Interviewer: This site poses an awkward chemical problem: greasy side chains and aromatic rings sit on helices, with charged groups and exposed loop backbone close by. A binder has to cover the grease and still satisfy the polar groups. The target is an HTH araC/xylS-type domain-containing protein from Bacteroidales, and the binder is a nanobody.

Target: MKKKISDRDYRYKRDMAVRPVEWIRDYVMLDAKALLKSGKYTVQQVSDMLNFPNQSFFGTYFKKESGVSPKAYMSGK
Starting binder: QVQLAESGGGLVQPGGSLRLSCSASGGISNILAMGWYRQAPGKQRELVASISLLVFKRTNYADSVKGRFTISRDNVEKRVYLEMNNLKPEDTAVYYCNAVRNFISYWGQGTQVTVSS

Predicted structure:
């Protein structure tokens, strides 16, 4: 919890209830990107491995956080 | 809904040890992380330790507790533990269990830890 994340620090101070969500969100994104780029897993499999309720939820979350869909990310688009 | 139950708090002398336990019940599928936060009187709640329940196990510790506290998990029972060693008066606080399920944070009611001579 010692890394600098200026925009996330601001949101965190406005809503203390989201602090645990903030750090896990960062690591979920790091894990998602690594798994998607590995070439070993489908988008559904990555969703399951990261404990998302379903692939649709994961796709929406990933696109919101990264700017691109999981499928586009896998293909380098 | 996730319900969290903490236990293991108490009064201990400086240099002593305690083990906190937290169990999750209710809708416990899709829990992404669990952890411990603490709040001393007049202070904001702060991270003590957290552990992910993802494919890659990741832990975070506050600098003030590194080397003294260890978080661990039991994924089958959906429990987390905090082993607290070499306790100091500065560790006195209410300790809250936290779980993140579907990116929503849930909190226990807290357990008091008091480190005093």
């Amino acid at each position: 919890m010692k890394k600098k994340i200026s925009d996330r620090d601001y949101r965190y101070k406005r809503d203390m209830a989201v602090r645990p969500v903030e750090w896990i969100r960062d690591y979920v994104m790091l894990d998602a990107k690594a798994l998607l780029k590995s070439g070993k897993y489908t988008v559904q499999q990555v969703s399951d491995m990261l404990n998302f309720p379903n692939q649709s939820f994961f796709g929406t979350y990933f696109k919101k956080e990264s700017g691109v869909s999981p499928k586009a990310y896998m293909s380098g688009k | 809904q996730v319900q969290l139950a903490e236990s293991g708090g108490g009064l201990v002398q400086p240099g002593g040890s305690l083990r906190l336990s937290c169990s999750a019940s209710g809708g416990i599928s899709n829990i992404l992380a669990m952890g411990w936060y603490r709040q001393a009187p007049g202070k904001q709640r702060e991270l003590v330790a957290s552990i992910s329940l993802l494919v890659f196990k990741r832990t975070n510790y506050a600098d003030s507790v590194k080397g003294r506290f260890t978080i661990s998990r039991d994924n089958v029972e959906k429990r987390v533990y905090l082993e607290m060693n070499n306790l100091k008066p500065e560790d006195t606080a209410v300790y809250y269990c936290n779980a993140v399920r579907n990116f929503i944070s849930y909190w226990g009611q807290g357990t008091q830890v008091t480190v005093s001579s």

Designer: One caution covers all that follows: the structures and the effects alike come from a structural model, so they are plausible predictions that no experiment has checked.

Interviewer: Start with I31A in CDR1, L53V in CDR2 and F103L in CDR3. Does this trio strengthen how the binder holds onto the target?

Designer: No, binding is predicted to get weaker, so the starting design stays. There, the backbones of I31 and L53 each hydrogen-bond to target N51, while F103 lies against target V21, I24, R25, V28, F52 and Y61. The model finds no reliable placement for the variant. All three replacements trim a hydrophobic side chain, which may cost coverage, but the blame can't be divided.

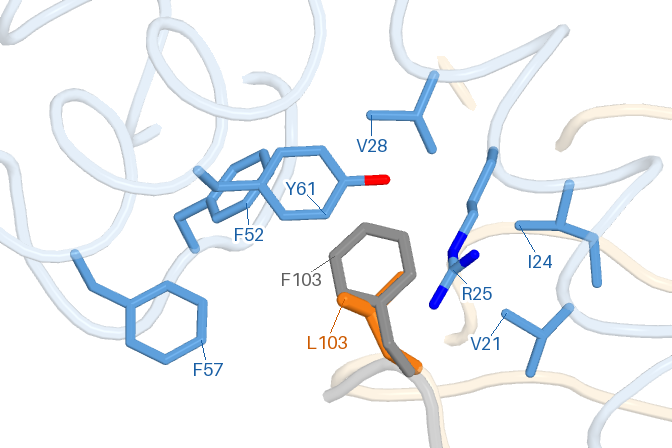
Close-up of F103L, with the old side chain gray, the new one orange and target residues V21, I24, R25, V28, F52, F57 and Y61 blue. Only one of the repeated predictions is pictured each time, with dashes for its possible hydrogen bonds; the text counts only contacts that most of the models share.

Interviewer: Could you kindly advise me whether L32Q, in CDR1, weakens or strengthens the grip of this binder on the target?

Designer: It strengthens it, by a large predicted margin, and becomes the best design so far. L32 rests on target I24 and N51; Q32 makes only light contact with I24, L50 and N51, and F103 lets go of I24. The contact list therefore doesn't explain the gain. Perhaps a polar side chain simply suits the neighbourhood of polar N51 better.

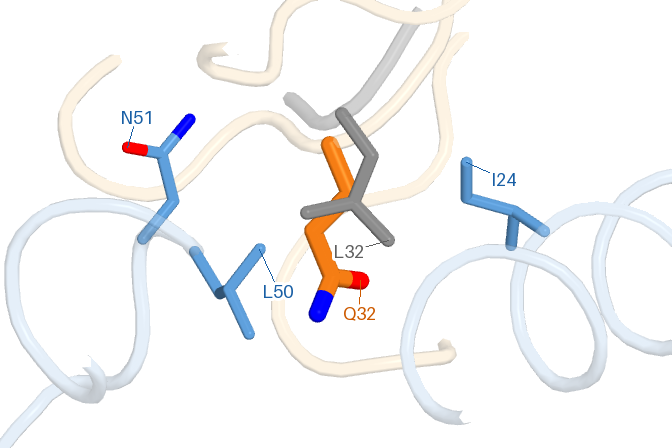
Close-up of L32Q beside target residues I24, L50 and N51.

Interviewer: Keeping Q32, take V55P in CDR2 with F103Y and S105F in CDR3. Does this variant retain less affinity for the target than the best design so far?

Designer: Yes, far less by prediction, and it is dropped. Before the change, V55 covers target M49, F103 fills a spot among V21, R25, V28, F52, F57 and Y61, and S105 grazes P20 and V21. Afterwards the model can't place the binder with confidence. Tyrosine's added hydroxyl may sit poorly among mostly greasy neighbours, though nothing here isolates it.

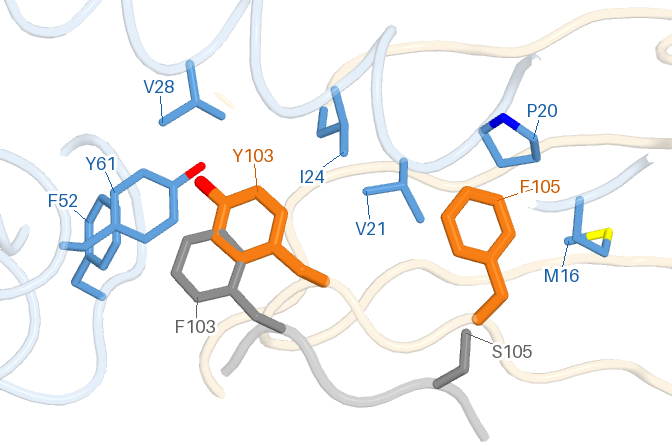
Close-up of F103Y and S105F with target residues M16, P20, V21, I24, V28, F52 and Y61.

Interviewer: Next, S52I and L54I in CDR2 with I104K and S105N in CDR3. Does this set strengthen how the binder holds onto the target?

Designer: No, binding is expected to get much weaker, so the best design so far is unchanged. I52 gains contact with target W23 and Y27, where S52 only brushed W23 and I24. I54 keeps L54's neighbours V28, L50 and N51; N105 now rests on V21, and L47 reaches M16. Position 104 faces no target residue either way. But S50 loses its hydrogen bond to W23, N60 leaves W23, and L53's backbone loses its bond to N51. That last loss may be part of the cost.

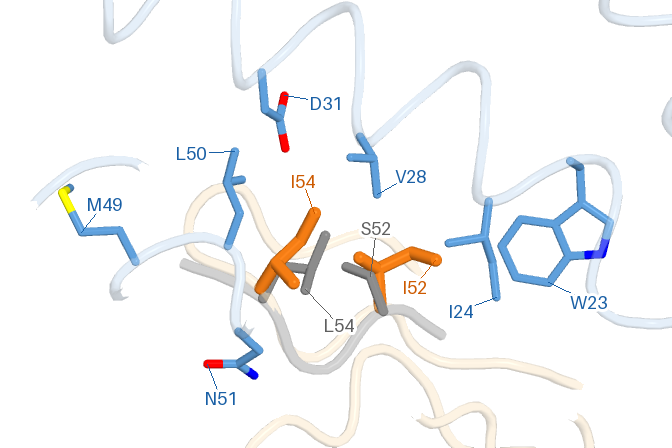
Close-up of L54I and S52I with target residues W23, I24, V28, D31, M49, L50 and N51.

Interviewer: Could you kindly advise me whether S50L, S52N, L53E and L54T, all in CDR2, weaken or strengthen the grip together?

Designer: They weaken it, the model predicts, and are not kept. L50 covers target P20 and W23 but loses S50's hydrogen bond to W23. N52 lightly meets I24 and D31, E53 keeps the backbone bond to N51, and T54 holds only L50, giving up V28 and N51. Elsewhere, N30 moves from N51 to P53, and Q32's side chain gains a hydrogen bond to N51's backbone. The contacts don't single out a cause.

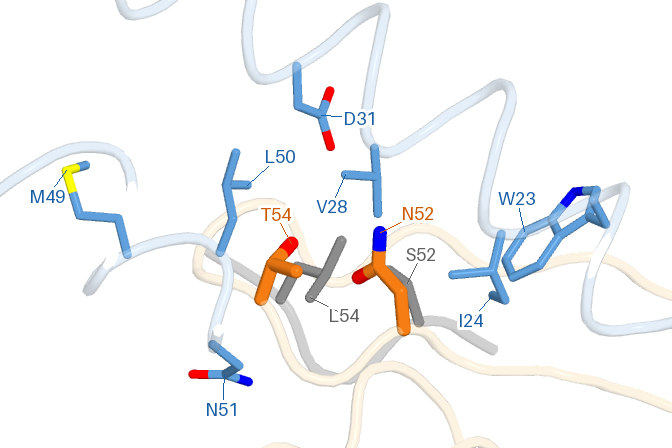
Close-up of L54T and S52N with target residues W23, I24, V28, D31, M49, L50 and N51.

Interviewer: Now S50T alone. Does it retain less affinity than the best design so far?

Designer: No, it is predicted to retain about the same, so S50 stays for now. T50 still lies against target W23, but the hydrogen bond to W23 goes and N60 loses touch with that ring. That bond may be worth little, or threonine's extra methyl may make up for it.

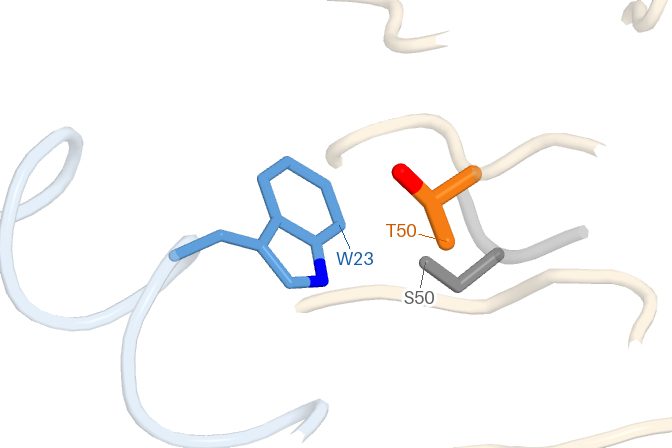
Close-up of S50T beside target residue W23.

Interviewer: Does combining L54R, F56N and R58F in CDR2 with F103V in CDR3 strengthen how the binder holds onto the target?

Designer: No, the computed binding is far weaker, and the set is discarded. In the parent, L54 covers target V28, L50 and N51, F56 covers D31 and L35, and R58 lies on Y27 and forms a salt bridge with D31. F103 sits among V21, R25, V28, F52, F57 and Y61. No trustworthy placement emerges for the variant. Phenylalanine carries no charge to pair with D31, which may be one cost among several.

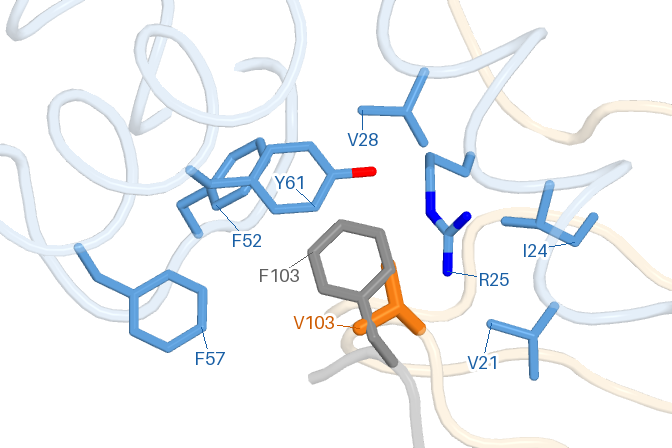
Close-up of F103V with target residues V21, I24, R25, V28, F52, F57 and Y61.

Interviewer: Could you kindly advise me whether V100Y, in CDR3, weakens or strengthens the grip?

Designer: It weakens it, by a large predicted margin, so V100 stays. The valine touches target P20 and V21; the tyrosine keeps only V21, and L54 loses V28. Tyrosine is probably too big for this spot.

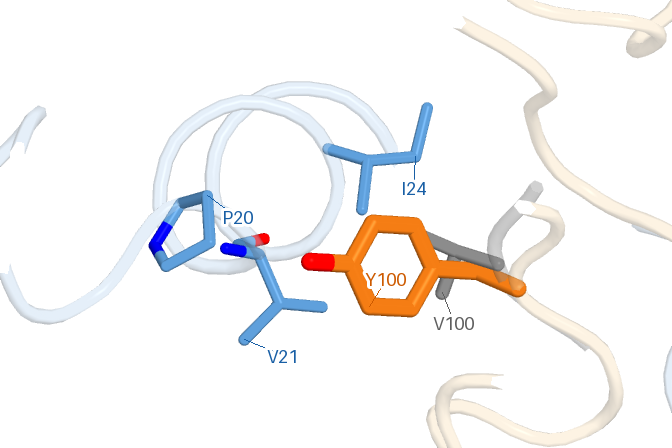
Close-up of V100Y with target residues P20, V21 and I24.

Interviewer: Take Q32Y in CDR1, S50G and F56K in CDR2, and N102F in CDR3. Does this candidate retain less affinity than the best design so far?

Designer: Yes, far less is predicted, and nothing carries forward. The parent has Q32 lightly against target I24, L50 and N51, S50 on W23, F56 on D31 and L35, and N102 on P53. The variant has no dependable pose to compare. Glycine brings no side chain to cover W23, a possible contributor, but four changes arrive together.

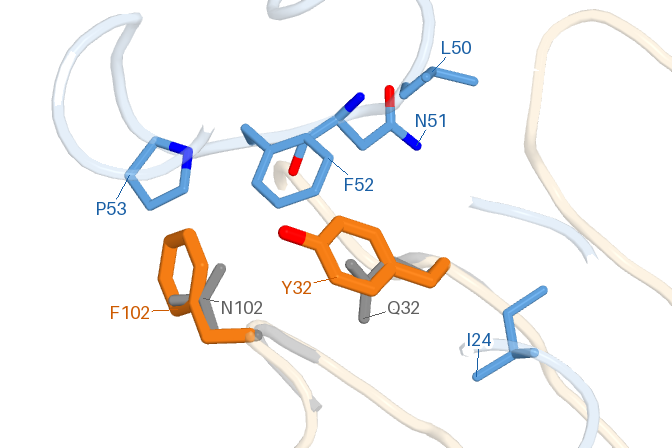
Close-up of Q32Y and N102F, the variant laid onto the earlier design's pose, with target residues I24, L50, N51, F52 and P53.

Interviewer: Do S50N, I51E, L53W and V55S, all in CDR2, strengthen how the binder holds onto the target?

Designer: No, binding is predicted to get weaker, and the best design so far stands. N50 still touches target W23 but without the hydrogen bond, E51 grazes W23 as I51 did, and S55 still meets M49. W53 merely skims N51, its backbone bond gone. S52 gains W23, while L54 swaps N51 for Y27. Bulky tryptophan may disturb the backbone at 53, though the set doesn't isolate it.

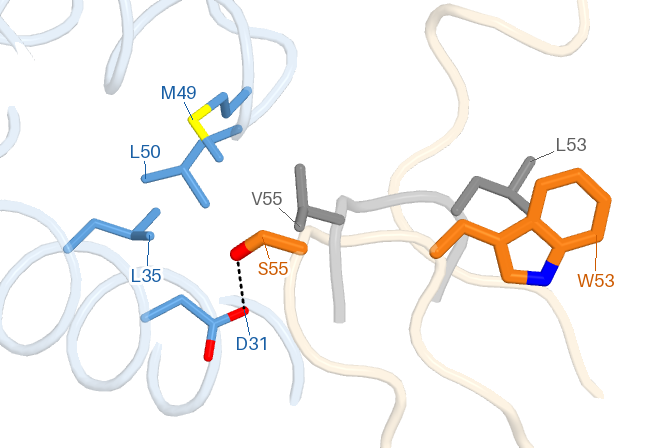
Close-up of V55S and L53W with target residues D31, L35, M49 and L50.

Interviewer: Could you kindly advise me whether I31V in CDR1, with S50P and R58P in CDR2, weakens or strengthens the grip?

Designer: It weakens it greatly in the model, so all three are left behind. At stake are I31's backbone bond to target N51, S50's contact and hydrogen bond with W23, and R58's hold on Y27 and D31. The variant's pose is too uncertain to read. Proline can't replace arginine's charge opposite D31, which may matter here.

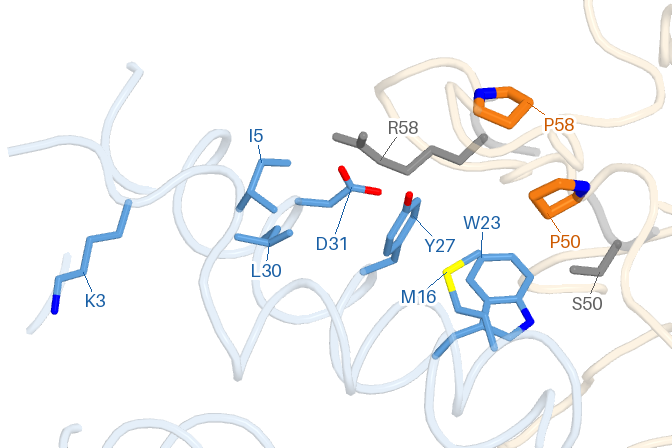
Close-up of R58P and S50P with target residues K3, I5, M16, W23, Y27, L30 and D31.

Interviewer: Does T59S, in CDR2, retain less affinity than the best design so far?

Designer: No, it is expected to retain the same, and T59 is kept. Neither side chain has a lasting contact with the target, which probably explains why so small a trim goes unnoticed.

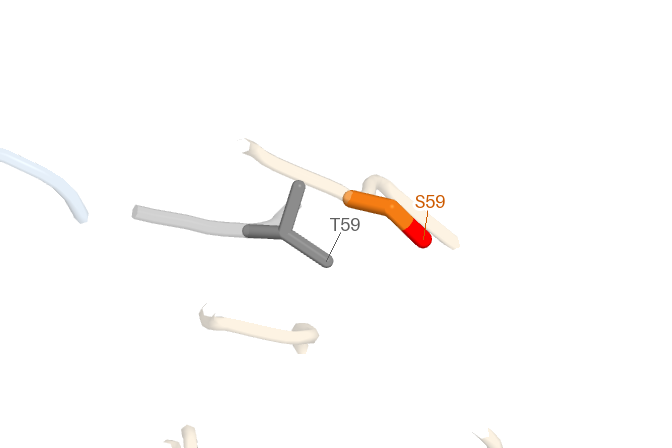
Close-up of T59S, with no target residue near enough to be drawn.

Interviewer: Does S52K alone strengthen how the binder holds onto the target?

Designer: No, binding is predicted to get weaker, so S52 remains. K52 looks busy: it lies on target I24 and Y27 and forms a salt bridge with D31. Yet S50 loses its hydrogen bond to W23, L53's backbone its bond to N51, and L54 its contact with V28. Since R58 already pairs with D31, a second positive charge may add too little to repay those losses.

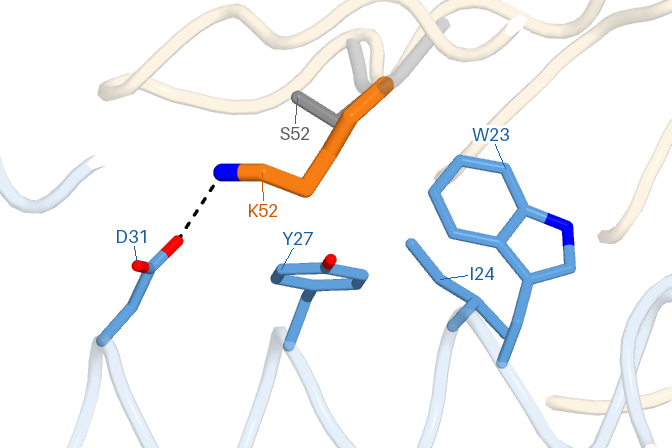
Close-up of S52K with target residues W23, I24, Y27 and D31.

Interviewer: Could you kindly advise me whether S50V, S52I and R58H in CDR2, with N102D in CDR3, weaken or strengthen the grip?

Designer: They weaken it, by prediction, and are set aside. V50 stays on target W23 without the hydrogen bond, and I52 reaches W23 and Y27. H58 keeps Y27 but loses the salt bridge with D31, and D102 trades P53 for a light touch on N51. Q32 gains I24, L54 swaps N51 for Y27, and V55's backbone bonds to D31, but the backbones of I31 and L53 both release N51. Histidine's weaker tendency to carry charge may contribute.

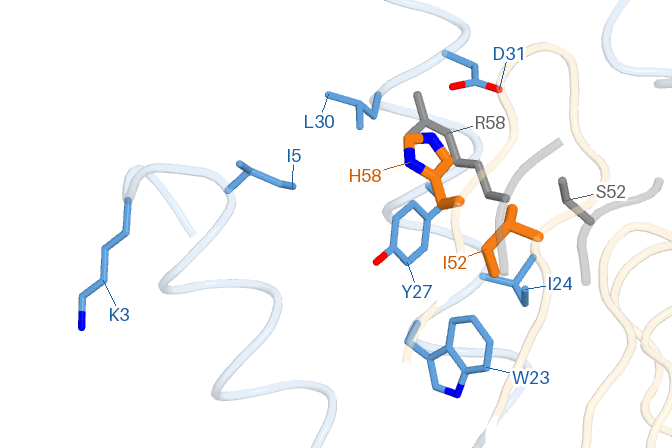
Close-up of R58H and S52I with target residues K3, I5, W23, I24, Y27, L30 and D31.

Interviewer: Consider S50E and L54G in CDR2 with F103M in CDR3. Does this variant retain less affinity than the best design so far?

Designer: No, it is predicted to hold more, and it becomes the best design so far. E50 stays on target W23 without the hydrogen bond, and G54 only skims M49 and N51. M103 touches I24, R25, F52 and Y61, giving up V21, V28 and F57. N30 moves from N51 to P53, Q32's side chain hydrogen-bonds to N51's backbone, and V55 and M49 now bond backbone to backbone. That new V55 bond may help; the three replacements can't be ranked.

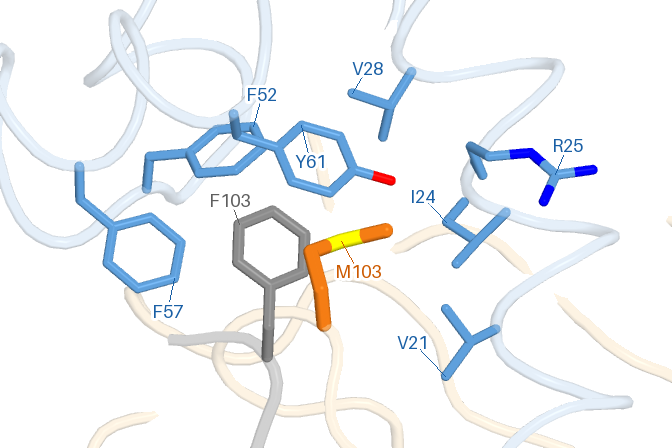
Close-up of F103M with target residues V21, I24, R25, V28, F52, F57 and Y61.

Interviewer: Building on that, do E50T and S52I in CDR2, with R101K and S105D in CDR3, strengthen how the binder holds onto the target?

Designer: Yes, binding is predicted to strengthen, and this is the new best design so far. The binder shifts on the target. T50 keeps W23, I52 now covers I24 and Y27, and position 101 still meets nothing. D105 rests on P20 and V21, and its side chain hydrogen-bonds to V21's backbone, where S105 only grazed A17, P20 and V21. Q32 gains F52, R45 gains A17 and L47 gains M16; A33 and R58 leave W23, and V100 leaves P20. The added polar bond at 105 may contribute, as may the grease at 52.

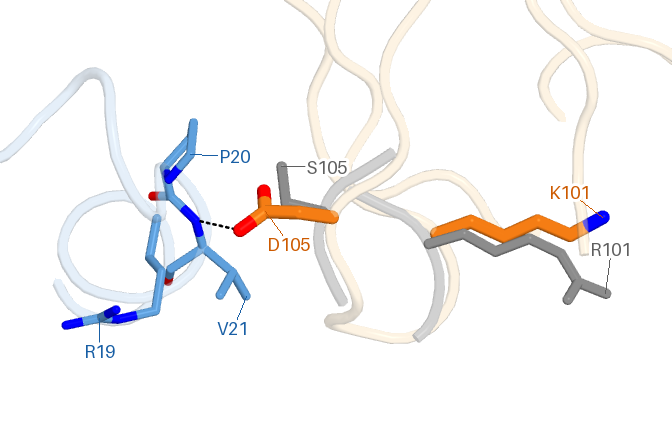
Close-up of S105D and R101K, the old binder laid onto the new pose, with target residues R19, P20 and V21.

Interviewer: Could you kindly advise me whether I52T, on that design, weakens or strengthens the grip?

Designer: It weakens it, the model predicts, so I52 stays. T52 keeps target Y27 but loses I24. N30's side chain gains a hydrogen bond to N51's backbone, R58 rests on D31 and N60 on Y27, while Q32 leaves F52, and Y37 and R45 leave A17. Threonine is smaller and more polar, so it probably covers the greasy patch less well.

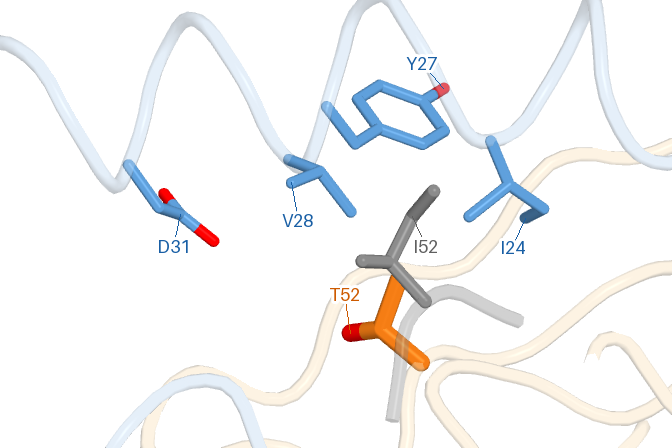
Close-up of I52T with target residues I24, Y27, V28 and D31.

Interviewer: Which design comes out best overall?

Designer: The one carrying L32Q, L54G, F103M, S50T, S52I, R101K and S105D, predicted to bind far better than the start.

Best design: QVQLAESGGGLVQPGGSLRLSCSASGGISNIQAMGWYRQAPGKQRELVATIILGVFKRTNYADSVKGRFTISRDNVEKRVYLEMNNLKPEDTAVYYCNAVKNMIDYWGQGTQVTVSS

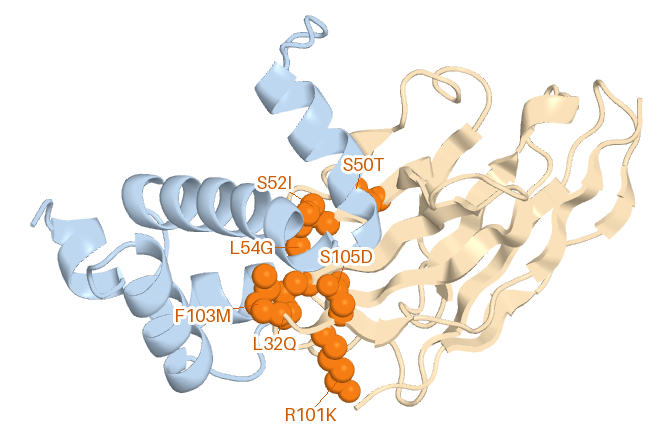
The whole final complex, target pale blue and binder pale orange, with the side chains that differ from the start as orange spheres.

Interviewer: So what does this target want from a binder?

Designer: The predictions favor a polar glutamine at 32, the clearest single gain, and a compact valine at 100, where tyrosine costs a lot. At 52 they favor isoleucine over threonine against target I24 and Y27, though isoleucine also appears in two weaker combinations. Lysine there, tried on an earlier design, does not pay.

Other lessons are less certain because edits came together. Position 103 seems to want a large, greasy side chain: phenylalanine and methionine both serve, while leucine, valine and tyrosine appear only in weaker sets. Keep R58 opposite target D31 and F56 over L35, since every set replacing either one weakens. Aspartate at 105 looks promising beside V21's backbone. Protect the backbone bonds from I31 and L53 to N51; several weaker candidates lose one or both.

Position 50 is forgiving: serine and threonine rank alike, and glutamate features in a gain, but proline and glycine appear only in sets that fail badly. Position 59 hardly matters for a change as small as threonine to serine. Above all, avoid judging a replacement by its own new contacts: S52K gains a salt bridge and is still predicted to bind less well.